Client: The target is the Halobacterial output domain-containing protein from halophilic archaeon J07HX64, possibly one domain of it.
Target sequence: MPERLQVTNWERLVEELERFDAPERTVETDRVRLSFDRAHLSVTRDGQFDAGMPLHEVSGETADSVTIDHTAGTVTLTGDSFEYTFRRPE
Starting binder, a 91-residue minibinder: GKKPIISESKYKNKKKDILITIFFINRKLDKKLGEKIKKDFIEKLKNEKEKFKFEFDEKDNSFLFKVKSKDFSYYYKLAKKSLEEILEKYQ

Folding the sequences together gives this model.
């Protein structure tokens, strides 16, 4: 069920993020943003991400892959030494 | 929908031993209540060995919890449970 995609497979990643259940989404050439009432998730083509975490806490981190679990409602970004998971509102 | 924490994001870094969790709150909190919850959280966890950061963000209606520890699971569960217990008190 979960889909794991390399960030370099961007077009496929955008397709999967477009199917992730969210009330609003913005798709740009190099960025996808999913917006919920009080939460958001943003992923860029170069592996940058924002899910409410202040940038200074996670700056310099770049994801290699994204795992999307449509049933659990999670998006997990994974890099060399880190994991960053967003769980959408139920 | 009675869950006090509606959504969360969780960051774990195994090299730096850092856990950061953002808890998004179902109920709208003003600054006064958010700061009161922050004080209660700090008091509730005052005897924990590891120092932590706990902050209220009124714009995002969320709390940030940050700790440096190798035991991500313990601190994640502790922070979430503690915040839930405090939020129930202010219903």
């Amino acid at each position: 069920m979960p889909e794991r995609l390399q960030v370099t497979n961007w077009e496929r990643l955008v397709e999967e993020l477009e199917r992730f259940d969210a009330p609003e989404r913005t798709v740009e050439t190099d960025r996808v943003r999913l917006s919920f009432d009080r939460a958001h998730l943003s992923v860029t083509r170069d592996g940058q991400f924002d899910a409410g975490m202040p940038l200074h806490e996670v700056s310099g981190e770049t994801a290699d892959s994204v795992t999307i679990d449509h049933t659990a409602g999670t998006v997990t970004l994974t890099g060399d030494s880190f994991e960053y998971t967003f769980r959408r509102p139920e | 929908g009675k869950k006090p924490i509606i959504s969360e994001s969780k960051y774990k870094n195994k090299k730096k031993d850092i856990l950061i969790t953002i808890f998004f709150i179902n109920r709208k909190l003003d600054k006064k209540l958010g700061e009161k919850i922050k004080k209660d959280f700090i008091e509730k966890l005052k005897n924990e060995k590891e120092k932590f950061k706990f902050e209220f963000d009124e714009k995002d209606n969320s709390f940030l919890f940050k700790v440096k520890s190798k035991d991500f699971s313990y601190y994640y569960k502790l922070a979430k449970k503690s915040l839930e217990e405090i939020l129930e008190k202010y219903q």
Structures and binding changes alike are computed: each change reflects how a structure prediction model rates that variant's interface, not a measurement. Suppose K to V at position 10 and K to E at position 59 were present together. Would this binder become a poorer binder of the target?

Consultant: No, a better one, by prediction, so the pair becomes the incumbent. Position 10 is in the binder's first strand, and its backbone pairs with the target's T85 before and after. Position 59, in a loop, has no steady target contact either way. Nearby, binder S9 gains contact with target Y84, while binder K53 loses its salt bridge to target E57. The contacts don't explain the gain, and the two changes can't be separated.

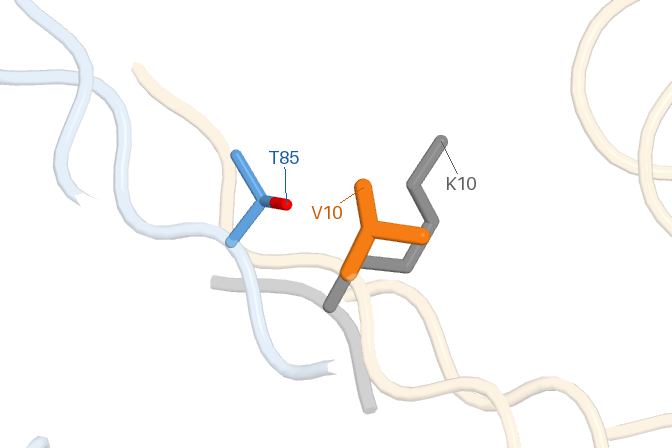
K to V at position 10, with the old side chain in gray, the new one in orange and the target's T85 in blue. Only one of the repeated predictions is pictured each time, with dashes for its possible hydrogen bonds; the discussion ignores those that don't recur across predictions.

Client: Next round: S to R at position 7, also in the first strand. Does predicted binding rise?

Consultant: No, it falls, and far; the incumbent stays. S7 is small: its side chain hydrogen-bonds to the backbone of target R87 and rests against target P89. With R7 the model finds no pose it trusts, so there are no new contacts to read. A likely reason is that a long, positive side chain suits neither the space nor the charge beside the target's R87 and R88.

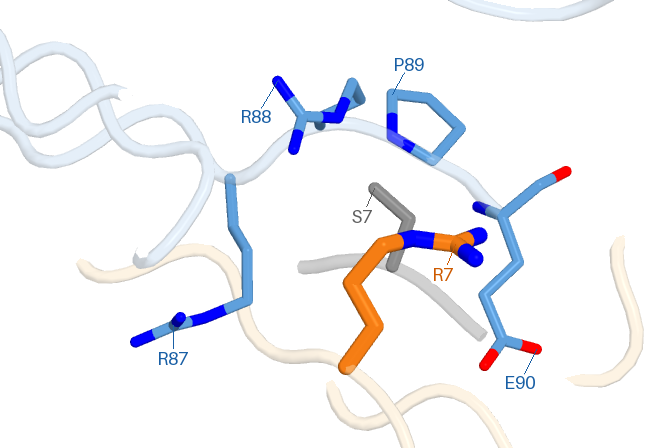
S to R at position 7, near the target's R87, R88, P89 and E90.

Client: Turn to the second strand, with I to E at position 22. Is complex formation with the target predicted to be favoured or disfavoured?

Consultant: Favoured, strongly, and E22 joins the incumbent. I22 makes a greasy contact with target M53. E22 instead lies against target L55 and H56 and hydrogen-bonds to H56. The binder also shifts, and S7 now reaches the side chain of target R87. An acidic group probably suits the polar histidine better than isoleucine does, though the shift may contribute.

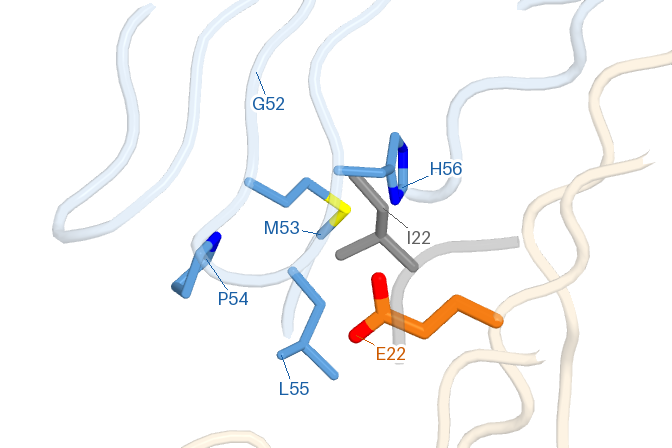
I to E at position 22, near the target's G52, M53, P54, L55 and H56.

Client: Is N to S at position 13, back in the first strand, predicted to be deleterious to binding?

Consultant: No, it is about neutral, and the incumbent stays. N13 hydrogen-bonds to target E61 and touches target F82. S13 keeps the first contact and loses the second. Binder Y11 picks up a hydrogen bond to E61 as binder K16 drops its salt bridge there. Serine is smaller but still polar, which probably explains why the key contact survives.

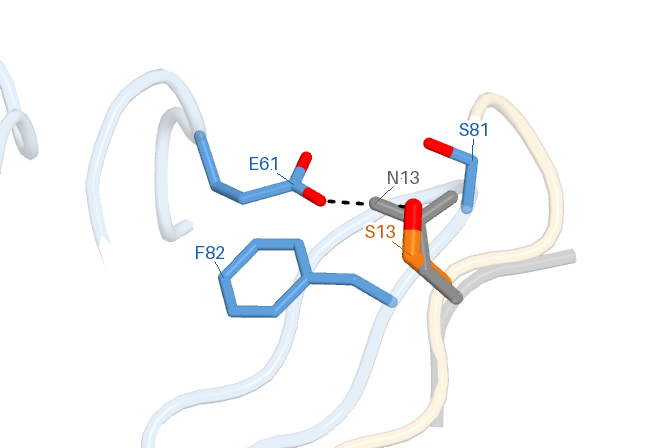
N to S at position 13, near the target's E61, S81 and F82.

Client: If the binder carried N to D at position 13 together with E to K at position 59, would its predicted binding get stronger?

Consultant: No, it would weaken greatly instead, so the incumbent stays. In the incumbent, N13 bonds to target E61, and E59 now forms a salt bridge with target R38. The double variant has no trustworthy pose. Both swaps look unfavourable on charge: D13 would put a negative group near E61, and K59 a positive one near R38. The round can't say which matters more.

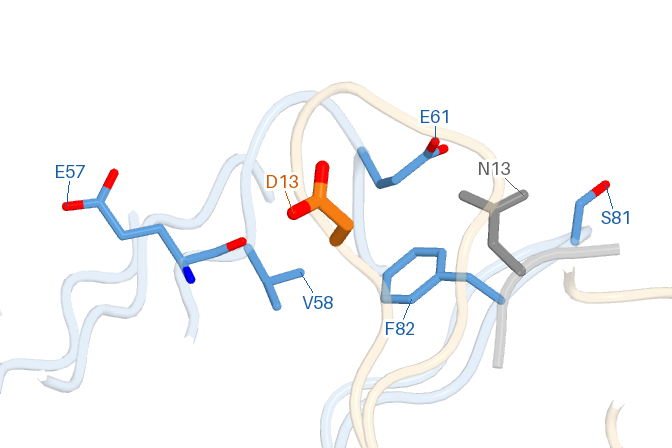
N to D at position 13, laid onto the earlier design's pose, near the target's E57, V58, E61, S81 and F82.

Client: Would K to I at position 12 plus E to A at position 22 likely compromise the binder's hold on the target?

Consultant: Yes, severely, the model expects; the incumbent is unchanged. I12 keeps the first strand's backbone pairing with target E83. A22, however, has no steady contact, so the hydrogen bond to target H56 is gone, and the binder shifts. Alanine is probably too short and too nonpolar to replace glutamate there, but the isoleucine may share the blame.

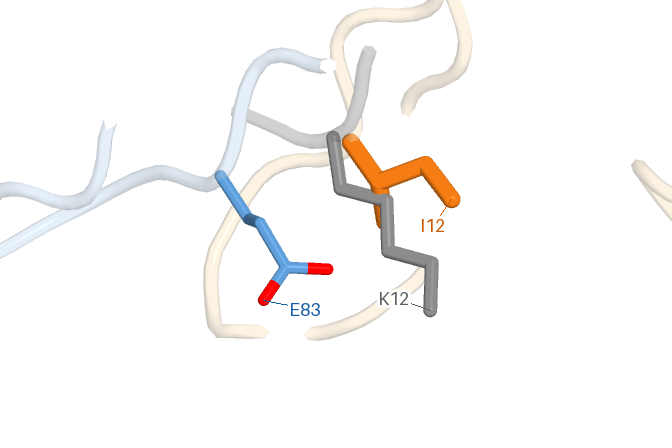
K to I at position 12, near the target's E83.

Client: Suppose S to A at position 7 were present. Would this become a poorer binder?

Consultant: No, a better one, by prediction, and A7 enters the incumbent. S7 gives up its hydrogen bond to target R87, and A7 sits against target P89 instead. Next door, binder E8 gains backbone pairing and a salt bridge with R87, while N13 lets go of target E61 and F82. Plausibly, a small nonpolar residue suits the proline and leaves the arginine to E8.

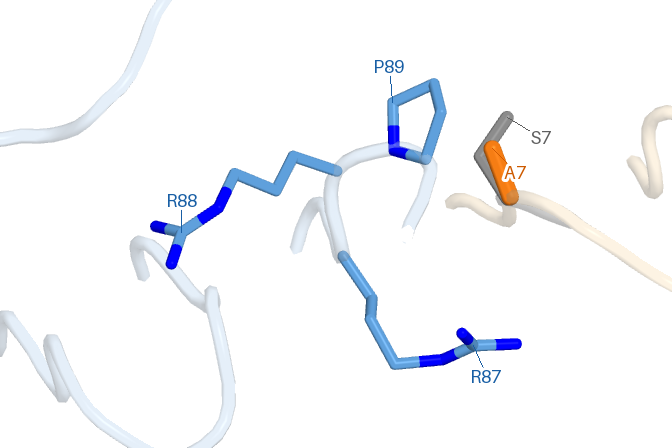
S to A at position 7, with the old binder laid onto the new pose, near the target's R87, R88 and P89.

Client: Now E to M at position 22 with D to P at position 60, in the loop before the fourth strand. Does predicted binding rise?

Consultant: No, it falls sharply, and the incumbent stays. E22 now touches target M53 through H56 and hydrogen-bonds to both L55 and H56; M22 keeps only greasy contact with G52 and M53. D60 has a salt bridge with target R38, and P60 hardly meets that residue. Both replacements lose charge, a likely cause, but their shares can't be divided.

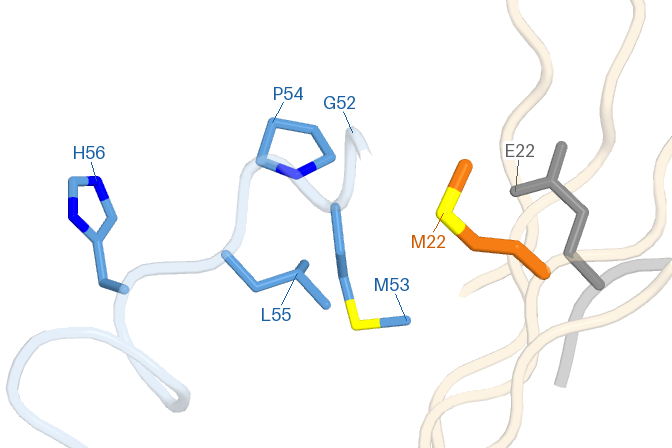
E to M at position 22, near the target's G52, M53, P54, L55 and H56.

Client: Take position 60 alone, then: D to K. Is complex formation predicted to be favoured or disfavoured?

Consultant: Disfavoured, by a wide margin; the incumbent holds its place. D60's salt bridge with target R38 disappears, and K60 hydrogen-bonds to the backbone of target G52 instead. Binder S9 also loses its hydrogen bond to target H56. The likely reason is charge: lysine can't pair with an arginine as aspartate does.

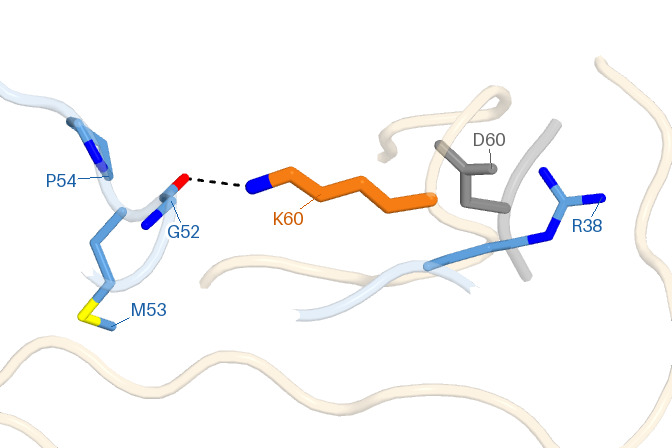
D to K at position 60, near the target's R38, G52, M53 and P54.

Client: Is S to N at position 62, in the fourth strand, predicted to be deleterious?

Consultant: No, it is roughly neutral, so the incumbent isn't replaced. S62 only grazes target P54 and L55, whereas N62 rests more firmly on P54. The extra contact brings no predicted gain, perhaps because a polar side chain has little to offer a proline.

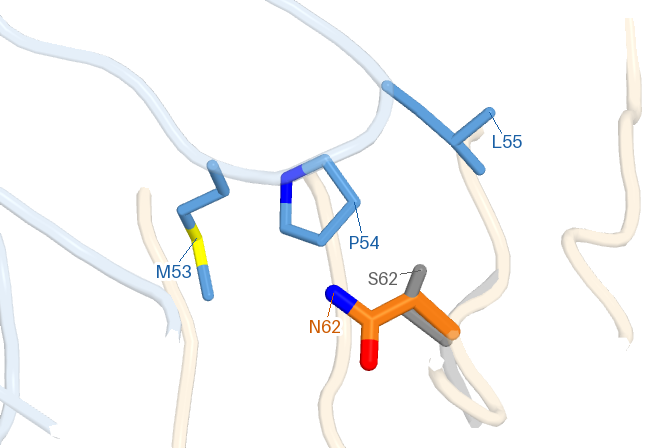
S to N at position 62, near the target's M53, P54 and L55.

Client: If the binder carried E to K at position 8, in the first strand, would its predicted binding get stronger?

Consultant: No, it would weaken greatly, and the incumbent remains. E8 pairs with target R87 twice over, through its backbone and through a salt bridge. K8 keeps the backbone pairing but brings a positive charge up to the arginine. That repulsion is the probable cause. Binder K12 loses its salt bridge to target E83 as well.

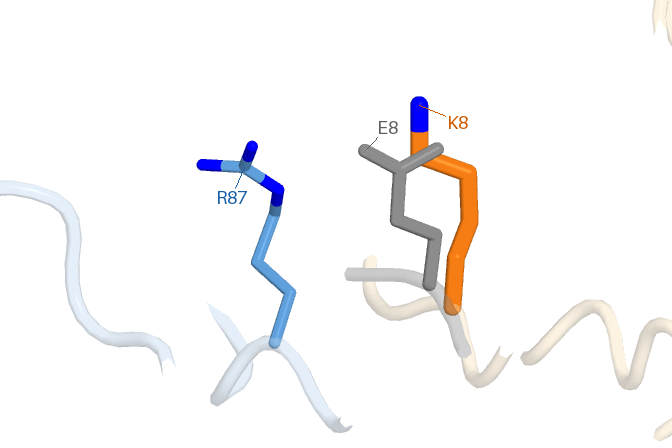
E to K at position 8, near the target's R87.

Client: What about E to L at position 8, with no charge at all? Would it likely compromise the binder's hold?

Consultant: Yes, and again badly, by prediction; the incumbent stands. L8 still pairs through its backbone with target R87 and still lies against it, but the salt bridge is gone and the binder shifts. So avoiding repulsion doesn't seem to be enough: the arginine appears to want a negative partner.

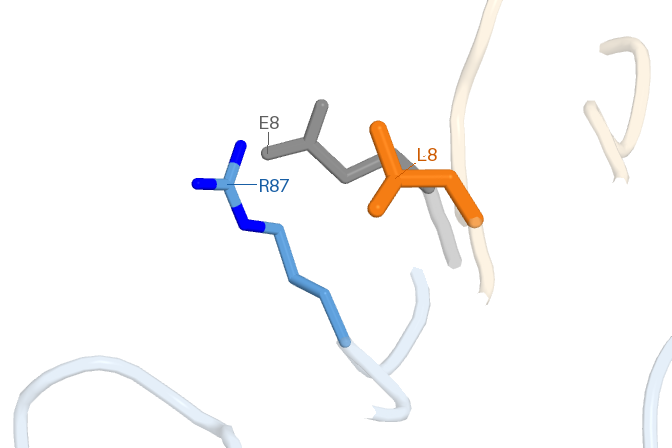
E to L at position 8, near the target's R87.

Client: Suppose A to V at position 7 were present. Would this become a poorer binder?

Consultant: Yes, a poorer one, the model suggests, though the drop is less drastic than at position 8. The incumbent stays. A7 rests on target P89; V7 moves against target R87, and binder E8 loses both its pairing and its salt bridge there. Valine's extra bulk probably crowds E8 out.

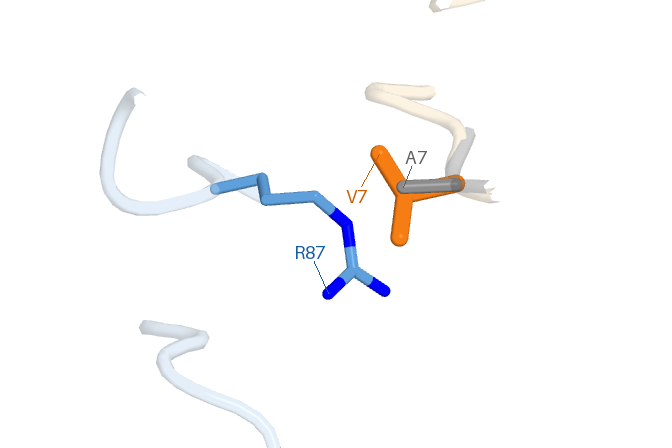
A to V at position 7, with the old binder laid onto the new pose, near the target's R87.

Client: Next, K to H at position 12 with E to T at position 22. Does predicted binding rise?

Consultant: No, it falls far, and the incumbent is kept. H12 holds on to target E83 through backbone pairing and a hydrogen bond, but not K12's salt bridge. T22 touches only target G52, giving up every bond E22 makes to L55 and H56. Threonine is polar but shorter and uncharged, probably a poor stand-in, though the histidine can't be cleared.

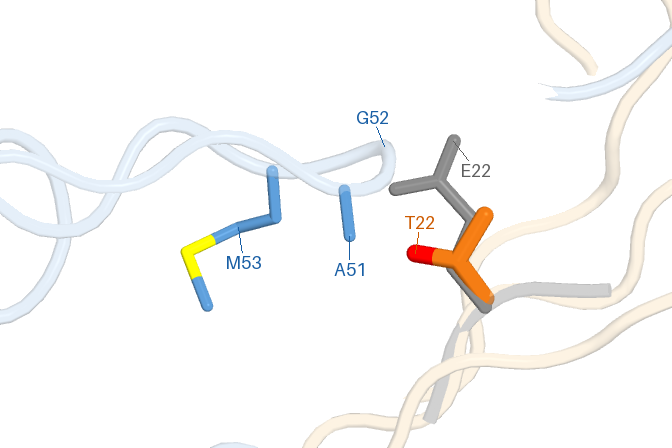
E to T at position 22, with the old binder laid onto the new pose, near the target's A51, G52 and M53.

Client: Is complex formation predicted to be favoured or disfavoured by T to I at position 21, in the second strand?

Consultant: Disfavoured, strongly; no change to the incumbent. Neither T21 nor I21 steadily touches the target. Elsewhere, binder S9 loses its bond to target H56 and K12 its salt bridge to target E83. The contacts don't show why a change at this position should cause that.

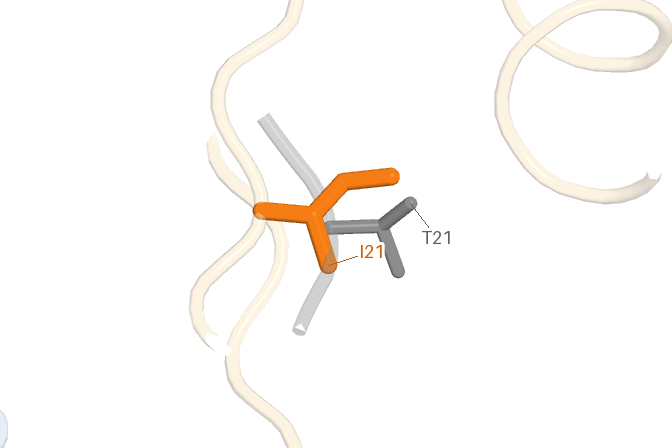
T to I at position 21, where no target residue is close enough to be drawn.

Client: And V to A at position 10 with E to F at position 22: deleterious?

Consultant: Yes, highly so by prediction, and the incumbent stays. A10 keeps its backbone pairing with target T85. F22 has no steady contact, so E22's bonds to target L55 and H56 vanish and the binder shifts. A large, nonpolar ring probably can't do the acid's job, but the round doesn't isolate it.

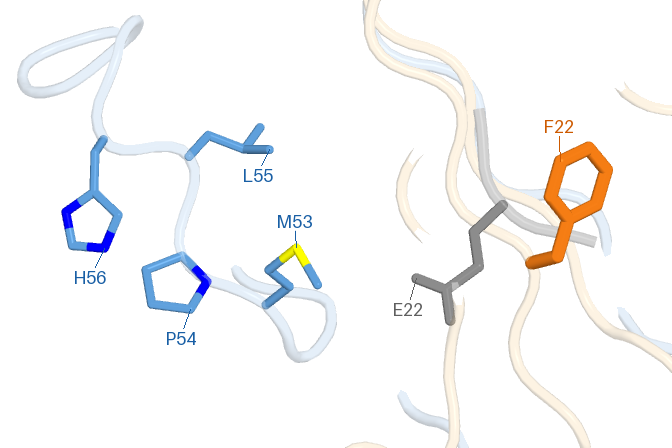
E to F at position 22, near the target's M53, P54, L55 and H56.

Client: So which design is best overall, and what does this target want from a binder?

Consultant: The best is the incumbent carrying A7, V10, E22 and E59, predicted to bind far better than the start.
Final design: GKKPIIAESVYKNKKKDILITEFFINRKLDKKLGEKIKKDFIEKLKNEKEKFKFEFDEEDNSFLFKVKSKDFSYYYKLAKKSLEEILEKYQ

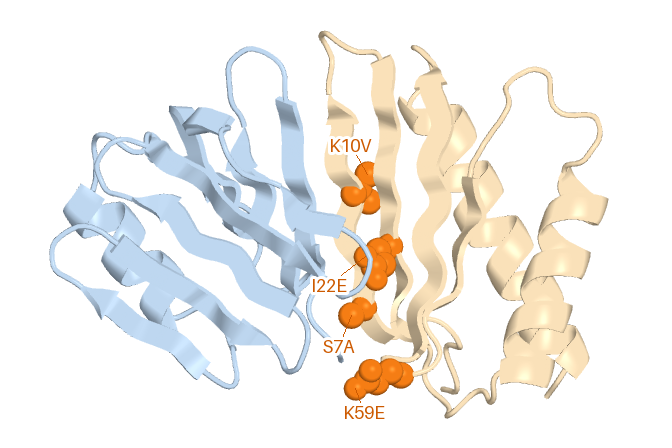
The whole final complex, with the target in pale blue, the binder in pale orange and the side chains that differ from the start as orange spheres.

Consultant: The predictions favor a first strand that pairs along the target's edge, with binder positions 8, 10, 12 and 14 facing target R87, T85, E83 and S81. Position 7 should be small: alanine beats serine and valine, and arginine fares badly. Position 8 should be acidic to meet R87, since lysine and leucine each fail alone. Position 60 should also be acidic, for R38; lysine fails there alone.

Position 22 favors glutamate, facing L55 and H56. Its gain over isoleucine is isolated, but alanine, methionine, threonine and phenylalanine were each tried alongside another change. The same doubt covers K12, which pairs with E83, and the changes at positions 10 and 59. Position 13 accepts asparagine or serine; aspartate is doubtful, near E61. Position 62 tolerates serine or asparagine, and position 21 favors threonine for reasons the contacts don't reveal.

Above all, avoid positive side chains beside R38 and R87, and greasy ones where an acid meets H56 or R87.